The target is Cupin, with the sequence: MHTEQPIDLVTKASLLHDYWSPRVLAEVNDYQVKIARMKGEFVWHRHEHTDELFLLLEGQLDMEIRDEAGDITTTTLWPGQLFVVGKNIEHRPVVPTEAVAIIIEPRGVVNTGDADSDLRAKNDVWL

The starting antibody Fv, numbered sequentially along its heavy (H:) and light (L:) chains, is: VH: QVQLQESGAEVMKPGASVKISCKATGYTDTTIYIEWMKQRPGGGLEYIGEIEINKGKTYYNEKFKGKATFTADTSSNTAYMQLSSLTSEDSAVYYCARHRLFKQYWGQGTTLTVSS VL: DIELTQSPATLSVTPGDSVSLSCRASQSVQRGLHWYQQKSHEPPRLLIKYISESASGIPSRFSGSGSGTDFTLSINSVETEDFGMYFCGQPFTQTLTFGGGTKLEIK

Backbone model:
Amino acid sequence: MHTEQPIDLVTKASLLHDYWSPRVLAEVNDYQVKIARMKGEFVWHRHEHTDELFLLLEGQLDMEIRDEAGDITTTTLWPGQLFVVGKNIEHRPVVPTEAVAIIIEPRGVVNTGDADSDLRAKNDVWL
Amino acid sequence: QVQLQESGAEVMKPGASVKISCKATGYTDTTIYIEWMKQRPGGGLEYIGEIEINKGKTYYNEKFKGKATFTADTSSNTAYMQLSSLTSEDSAVYYCARHRLFKQYWGQGTTLTVSS
Amino acid sequence: DIELTQSPATLSVTPGDSVSLSCRASQSVQRGLHWYQQKSHEPPRLLIKYISESASGIPSRFSGSGSGTDFTLSINSVETEDFGMYFCGQPFTQTLTFGGGTKLEIK
């Protein structure tokens, strides 16, 4: 199945009213292409069985990665850059001001992963 | 459509306090952050801090702690900045702004003159 | 906090001249450097974002370049409407910071 019209990402981003609430724009096989607006610090979490791609459209996103020893490294994304967080890797998006990103991951993945958090968003909400 | 409307110019005496307002209209966001900036005549912009209108969460630049106090009225989408213990160093134009993410919105500025 | 130092403080030019304005950051801001234009009695206007990307509606005579800590705003063939103040800014840390500005004035 194909999209009926090209999807304008800037227009779709302008419809985001909430932070940390991913919206589905399209599906490719069993993967969803989501868009999310971000500000502040998310929660530390992991997705045991799935990789997660972040593609930044606007702003600055600091992706914090924690290894098994508890050491934190930070990868910063700027508009036009992408980064993949591998399965079972503990991570936390940190957005000092504001950002908009595309997120690609399998259908059914919840944004907070393994974490118990108030930041858990409704899954499979189309925009 | 989106506008930030500030209160009018103020002339104050040293030692007084003043409260500047910034009303946000045309927003559909469930969360609205308002940033405050100071600009002295002929000078650059200084970031004072920000407030989240809906929950009243604030952040202050360390330089302005004790000088500026932010409040908000959610029902009118209005942010307020109170400046206390005014001195001539507080004479400036004060902007409210939302200048992050795709577009920037600025109030027209509020001129504060502190004269003895 | 990240300090932004602009130079020169003032540029006096004749319309048609080409000019360059400098901004130096106290530490790397990576790509997080914007340029703003401010005319008398007006709020700032975004001019160039992320070092070199023109904001919507900005004339092509404005361009940005640089990396890391050293940044340049270039104006090719200054027009009379271009006179005013120019600031660099980095709005990507919790405390936003701006340069002191360069005044572009008619010679």

All structures and effects described here come from computational prediction, and none is measured.

## Variant 1: L:31 and L:93

Computationally, the binder carrying R to F at position L:31 and T to V at position L:93 binds far less favorably than the starting design, which remains the parent sequence. Originally, L:R31 in CDR-L1 rests against target W78, while L:T93 in CDR-L3 grazes target T97. The variant cannot be placed reliably on the target, and neither mutation can be singled out.

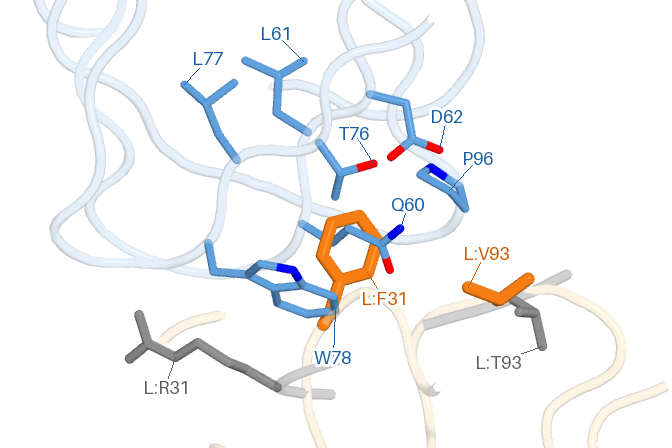
R to F at L:31 and T to V at L:93 are overlaid on the parent pose near target W78 and P96, with old side chains gray, new ones orange and target residues blue. Here and below, any dashes link polar atoms that lie close in one sampled model; the text goes by what most predictions agree on, which may be fewer bonds.

## Variant 2: H:33

With Y to R at position H:33, the modelled complex appears much less stable than that of the parent sequence. This CDR-H1 tyrosine lies against target Y19 and K39, whereas the arginine variant has no dependable binding mode. Losing the ring while bringing a positive charge toward K39 is a plausible cause.

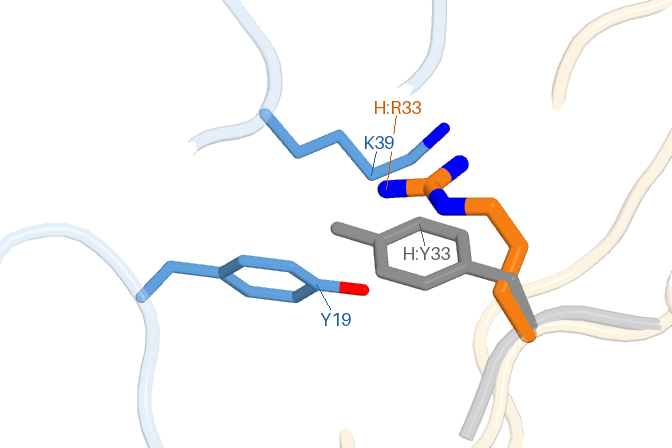
Y to R at H:33 is overlaid on the parent pose beside target Y19 and K39.

## Variant 3: L:32

Taken on its own, G to S at position L:32 is predicted to disfavor binding strongly. The glycine, in CDR-L1, only brushes target W78, yet serine leaves the placement of the binder uncertain. There may be no room for a side chain, or the loop may need a backbone conformation that favors glycine.

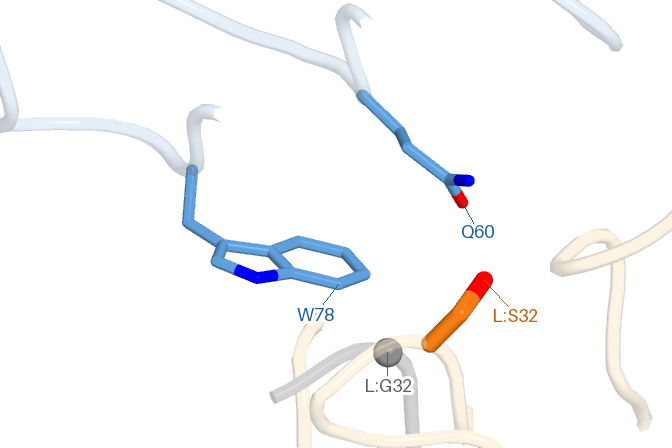
G to S at L:32 is shown with target Q60 and W78.

## Variant 4: H:101

In the mutant with L to R at position H:101, predicted binding is greatly diminished. The CDR-H3 leucine nestles among target R37, E58, E98, A99 and V100, and no convincing complex emerges with arginine. Despite the two glutamates, a long cationic side chain probably fits poorly in a partly nonpolar site bordered by R37.

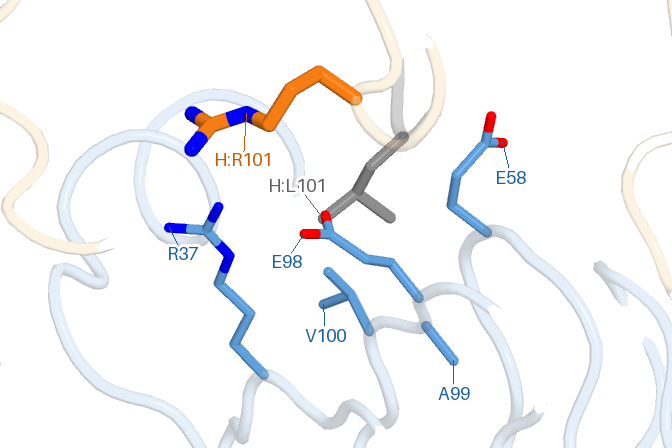
L to R at H:101 is overlaid on the parent pose among target R37, E58, E98 and V100.

## Variant 5: L:31 and L:94

Changing R to K at position L:31 and Q to R at position L:94 tightens the binder's predicted hold. L:K31 lies against target W78 as the arginine did, and L:R94 just reaches target P96, where glutamine had no persistent contact. Nearby, L:F92 gains a backbone hydrogen bond to target Q60 and loses contact with G59, while L:E53 approaches the like-charged target E58. These mixed shifts do not clearly explain the gain. Both mutations enter the parent sequence.

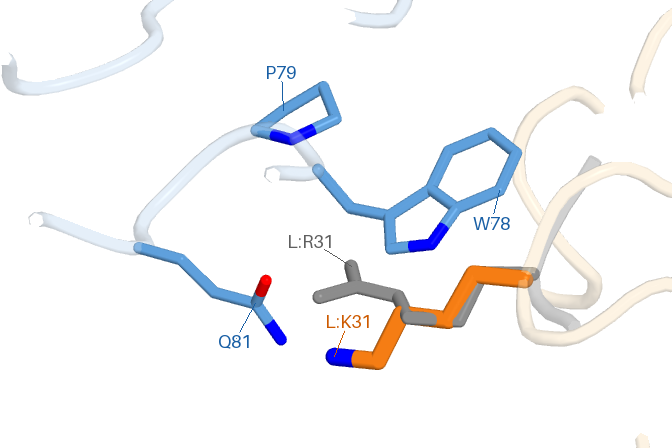
R to K at L:31 is shown with target W78, P79 and Q81.

## Variant 6: L:30

Predicted affinity after Q to P at position L:30 is reduced. Proline keeps this CDR-L1 position against target W78 but cannot reproduce the glutamine's hydrogen bond to it. The backbone bond from L:F92 to target Q60 also disappears, so lost polar contacts may underlie the decline.

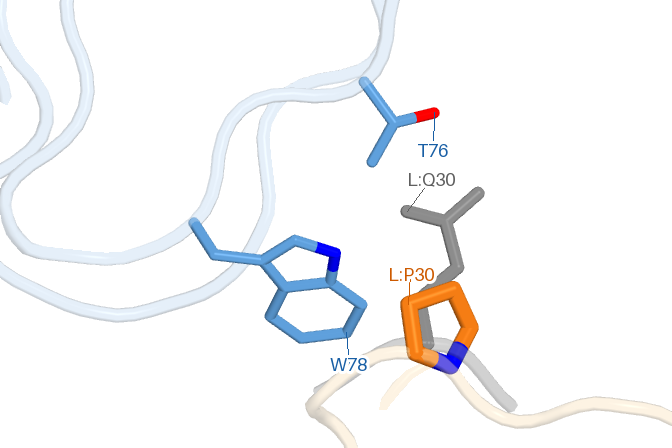
Q to P at L:30 is shown with target T76 and W78.

## Variant 7: H:102 and L:31

The binder carrying F to E at position H:102 and K to N at position L:31 is computed to bind far less favorably than the parent sequence. H:F102 in CDR-H3 ordinarily covers target V10, A13 and E58, and L:K31 meets target W78. The variant has no reliable placement. A carboxylate would plausibly suit neither the nonpolar patch nor E58, although the light-chain mutation may also contribute.

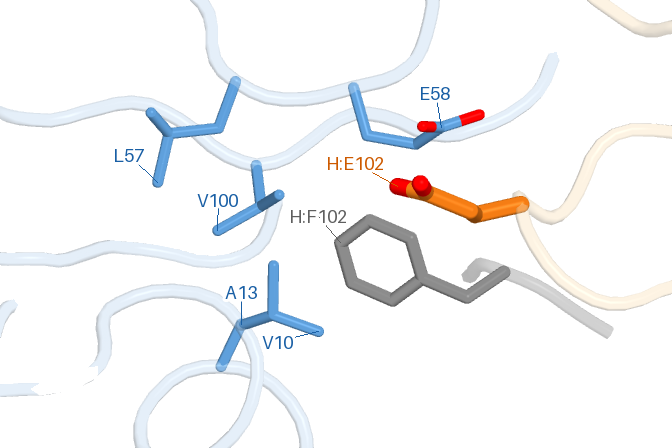
F to E at H:102 is overlaid on the parent pose near target V10, A13 and E58.

## Variant 8: L:91

With P to V at position L:91, the modelled complex appears less stable. The CDR-L3 proline skims target Q60 and T97, and valine skims only Q60. The clearer losses occur in CDR-H1, where H:T28 gives up a hydrogen bond to target H17, and H:T30 loses bonds to target H17 and D18. Proline may therefore help indirectly, by shaping a loop that sets how the Fv sits.

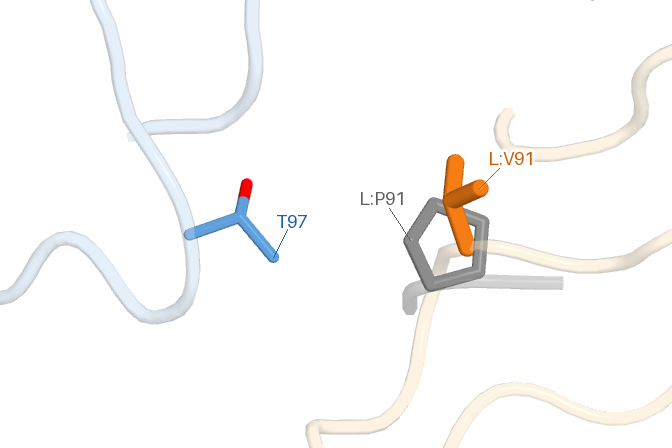
P to V at L:91 is shown with target T97.

## Variant 9: H:29 and L:50

Taken together, D to S at position H:29 and Y to R at position L:50 are predicted to disfavor binding strongly. In the parent sequence, H:D29 forms a salt bridge with target R37. L:Y50 in CDR-L2 lies against target E58, G59, W78 and P79, hydrogen bonding to E58 and the G59 backbone. With both replaced, no trustworthy complex is obtained, and their separate costs remain unknown.

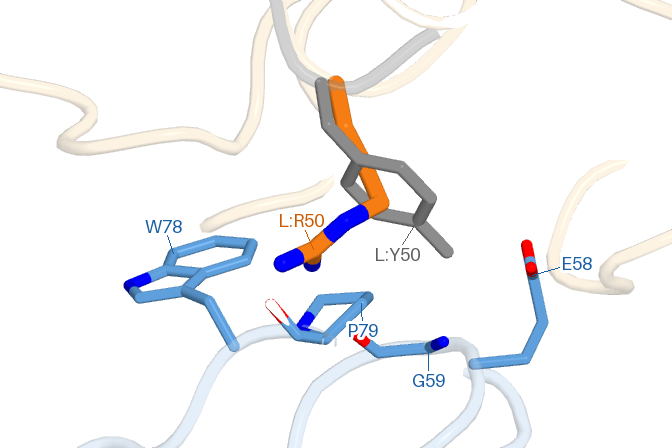
Y to R at L:50 is overlaid on the parent pose among target E58, G59, W78 and P79.

## Variant 10: H:101 and L:94

In the mutant with L to V at position H:101 and R to Q at position L:94, predicted binding is roughly preserved. Valine keeps the leucine's contact with target V100, trades R37 for E58 and E98, and adds a backbone hydrogen bond to E98. The restored L:Q94 loses the faint contact with target P96, and H:F102 leaves target A13. A smaller nonpolar residue seems tolerable at H:101, though the mutations could offset each other. Neither is carried forward.

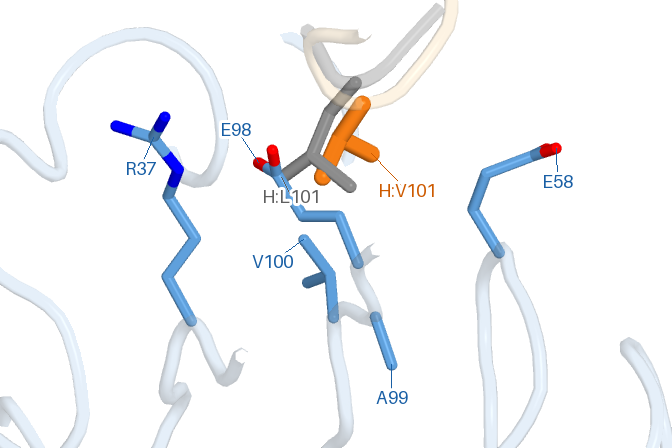
L to V at H:101 is shown with target R37, E58, E98 and V100.

## Variant 11: H:33

Changing Y to V at position H:33 loosens the predicted hold on the target. Valine still meets target K39 but no longer reaches Y19. Together with the arginine variant, this suggests that the position benefits from a ring broad enough to span both residues.

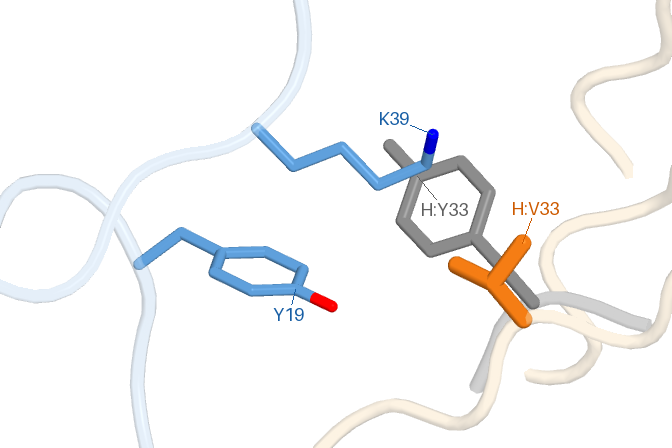
Y to V at H:33 is shown with target Y19 and K39.

## Variant 12: H:99

Predicted affinity after H to K at position H:99 is improved. The CDR-H3 histidine makes only marginal contact with target E98. Lysine lies along both E58 and E98, forming a salt bridge with the former and a hydrogen bond to the backbone of the latter. Its length and positive charge appear well matched to this acidic patch. H:L101 also gains a backbone hydrogen bond to target E98 while losing contact with V100. The mutation joins the parent sequence.

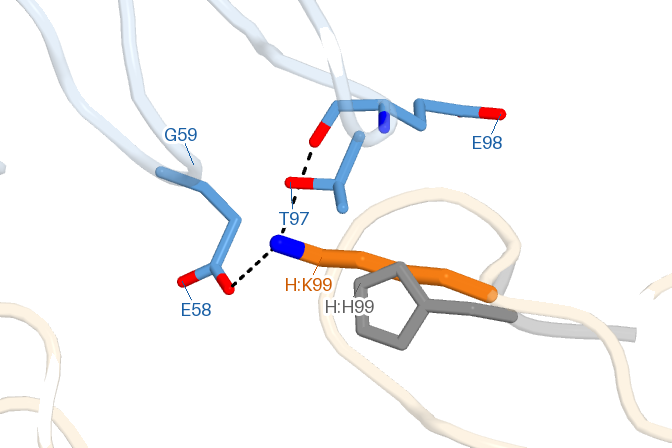
H to K at H:99 is shown with target E58 and E98.

## Variant 13: H:99 and L:92

Computationally, the binder carrying K to H at position H:99 and F to Y at position L:92 binds far less favorably than the parent sequence. The reversion removes the salt bridge to target E58, along with the hydrogen bonds from H:K99 and H:L101 to target E98. L:Y92 retains the phenylalanine's contacts with target Q60, T76 and W78. Losing lysine probably explains part of the decline, but its size suggests that tyrosine may carry a cost the contacts do not reveal.

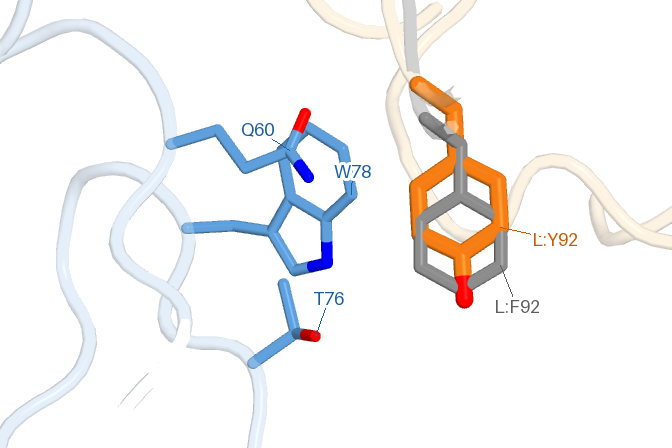
F to Y at L:92 is shown with target Q60, T76 and W78.

## Variant 14: H:31

With T to I at position H:31, the modelled complex appears much less stable. Both residues rest against target Y19, so the local contact offers no explanation. However, H:K99 loses its packing against target E58 and E98 and its hydrogen bond to the E98 backbone. The bulkier, nonpolar residue in CDR-H1 may disturb the seating of CDR-H3.

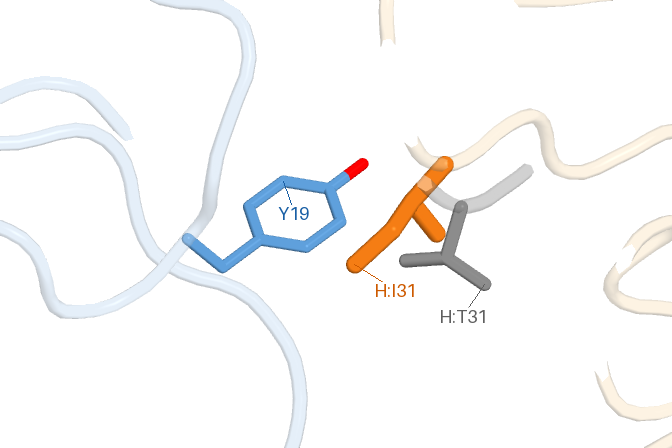
T to I at H:31 is shown with target Y19.

## Variant 15: L:32

On its own, G to A at position L:32 is predicted to disfavor binding strongly. As with serine, replacing the glycine at the edge of target W78 leaves no well-defined complex. Even a methyl group seems too much, consistent with either tight space or a backbone requirement for glycine.

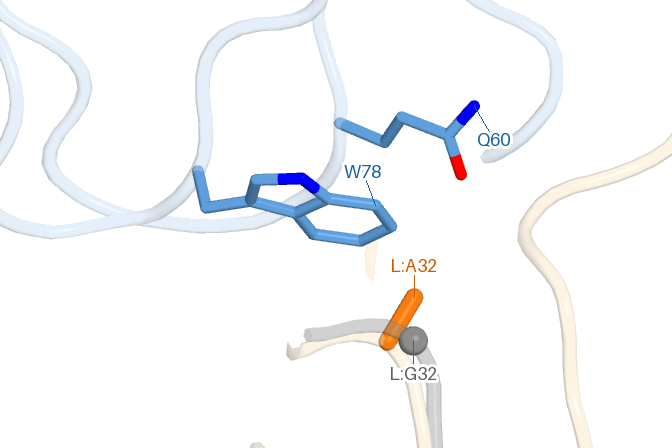
G to A at L:32 is overlaid on the parent pose near target Q60 and W78.

## Variant 16: H:100 and L:31

In the mutant with R to H at position H:100 and K to M at position L:31, predicted binding is diminished. Histidine removes a positive charge near target R37 but scarcely reaches R37 or E98, while L:M31 stays against target W78. H:K99 loses its packing and hydrogen bond with target E98, and L:Y50 its packing with target G59. These losses may outweigh any relief of repulsion, although neither mutation is isolated.

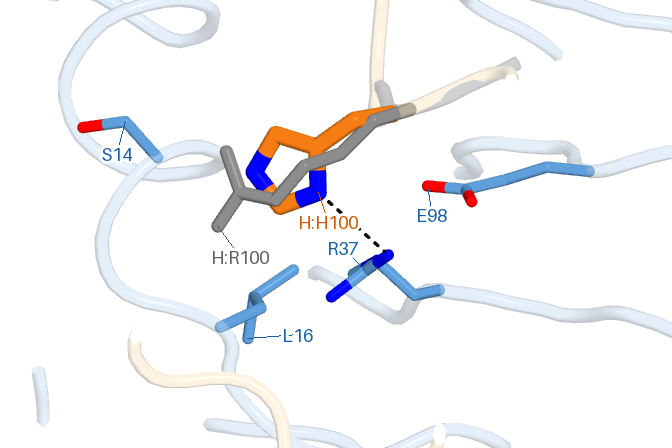
R to H at H:100 is shown with target R37 and E98.

## Variant 17: H:101 and L:30

Changing L to F at position H:101 and Q to E at position L:30 loosens the predicted hold. Phenylalanine keeps the leucine's contacts with target A13, S14, R37 and E98 and adds L16, while L:E30 preserves the packing and hydrogen bond with target W78. However, H:K99 loses its bond to the target E98 backbone, and H:F102 leaves target V100. The larger ring may displace its neighbors, but the new light-chain charge could also matter.

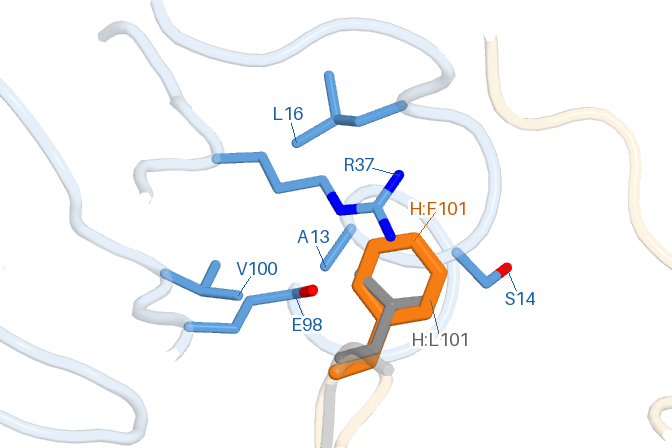
L to F at H:101 is shown with target A13, S14, L16 and R37.

## The resulting design

The best design is variant 12, which combines R to K at position L:31, Q to R at position L:94 and H to K at position H:99. It is predicted to bind far better than the starting design, through a confidently modelled interface.

Its sequence is: VH: QVQLQESGAEVMKPGASVKISCKATGYTDTTIYIEWMKQRPGGGLEYIGEIEINKGKTYYNEKFKGKATFTADTSSNTAYMQLSSLTSEDSAVYYCARKRLFKQYWGQGTTLTVSS VL: DIELTQSPATLSVTPGDSVSLSCRASQSVQKGLHWYQQKSHEPPRLLIKYISESASGIPSRFSGSGSGTDFTLSINSVETEDFGMYFCGQPFTRTLTFGGGTKLEIK

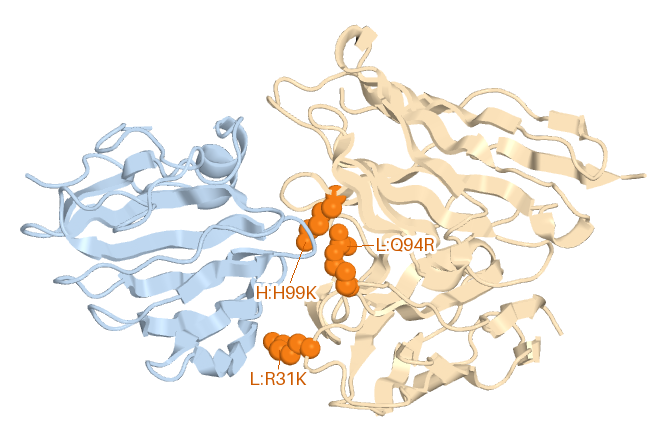
The final complex is shown with the target pale blue, the binder pale orange and the side chains that differ from the start as orange spheres.

Against this target, the predictions favor a CDR-H3 that combines charge pairing with nonpolar packing. Lysine at H:99 engages target E58 and E98 and provides the only gain traced to a single mutation. Beside it, the preferred residues are a moderately sized aliphatic one at H:101 and phenylalanine at H:102, over target V10, A13, L57 and V100.

Elsewhere on the heavy chain, the favored design keeps H:Y33 across target Y19 and K39, and the small H:T31 against Y19. H:T28 and H:T30 supply hydrogen bonds to the target loop at H17 and D18, while the acidic H:D29 and H:E50 pair with target R37 and K39, respectively. On the light chain, L:Q30, L:K31, L:Y50 and L:F92 surround target W78 with packing and hydrogen bonding, and the framework residue L:K49 adds a salt bridge to target E58. Several of these roles rest on modelled contacts or paired mutations alone.

The predictions disfavor arginine at H:33 or H:101, isoleucine at H:31, proline at L:30 and, less certainly, a negative charge at H:102. They favor retaining L:G32 and L:P91 despite their slight contact with the target, and avoiding mutations that preserve a local contact while unsettling H:K99.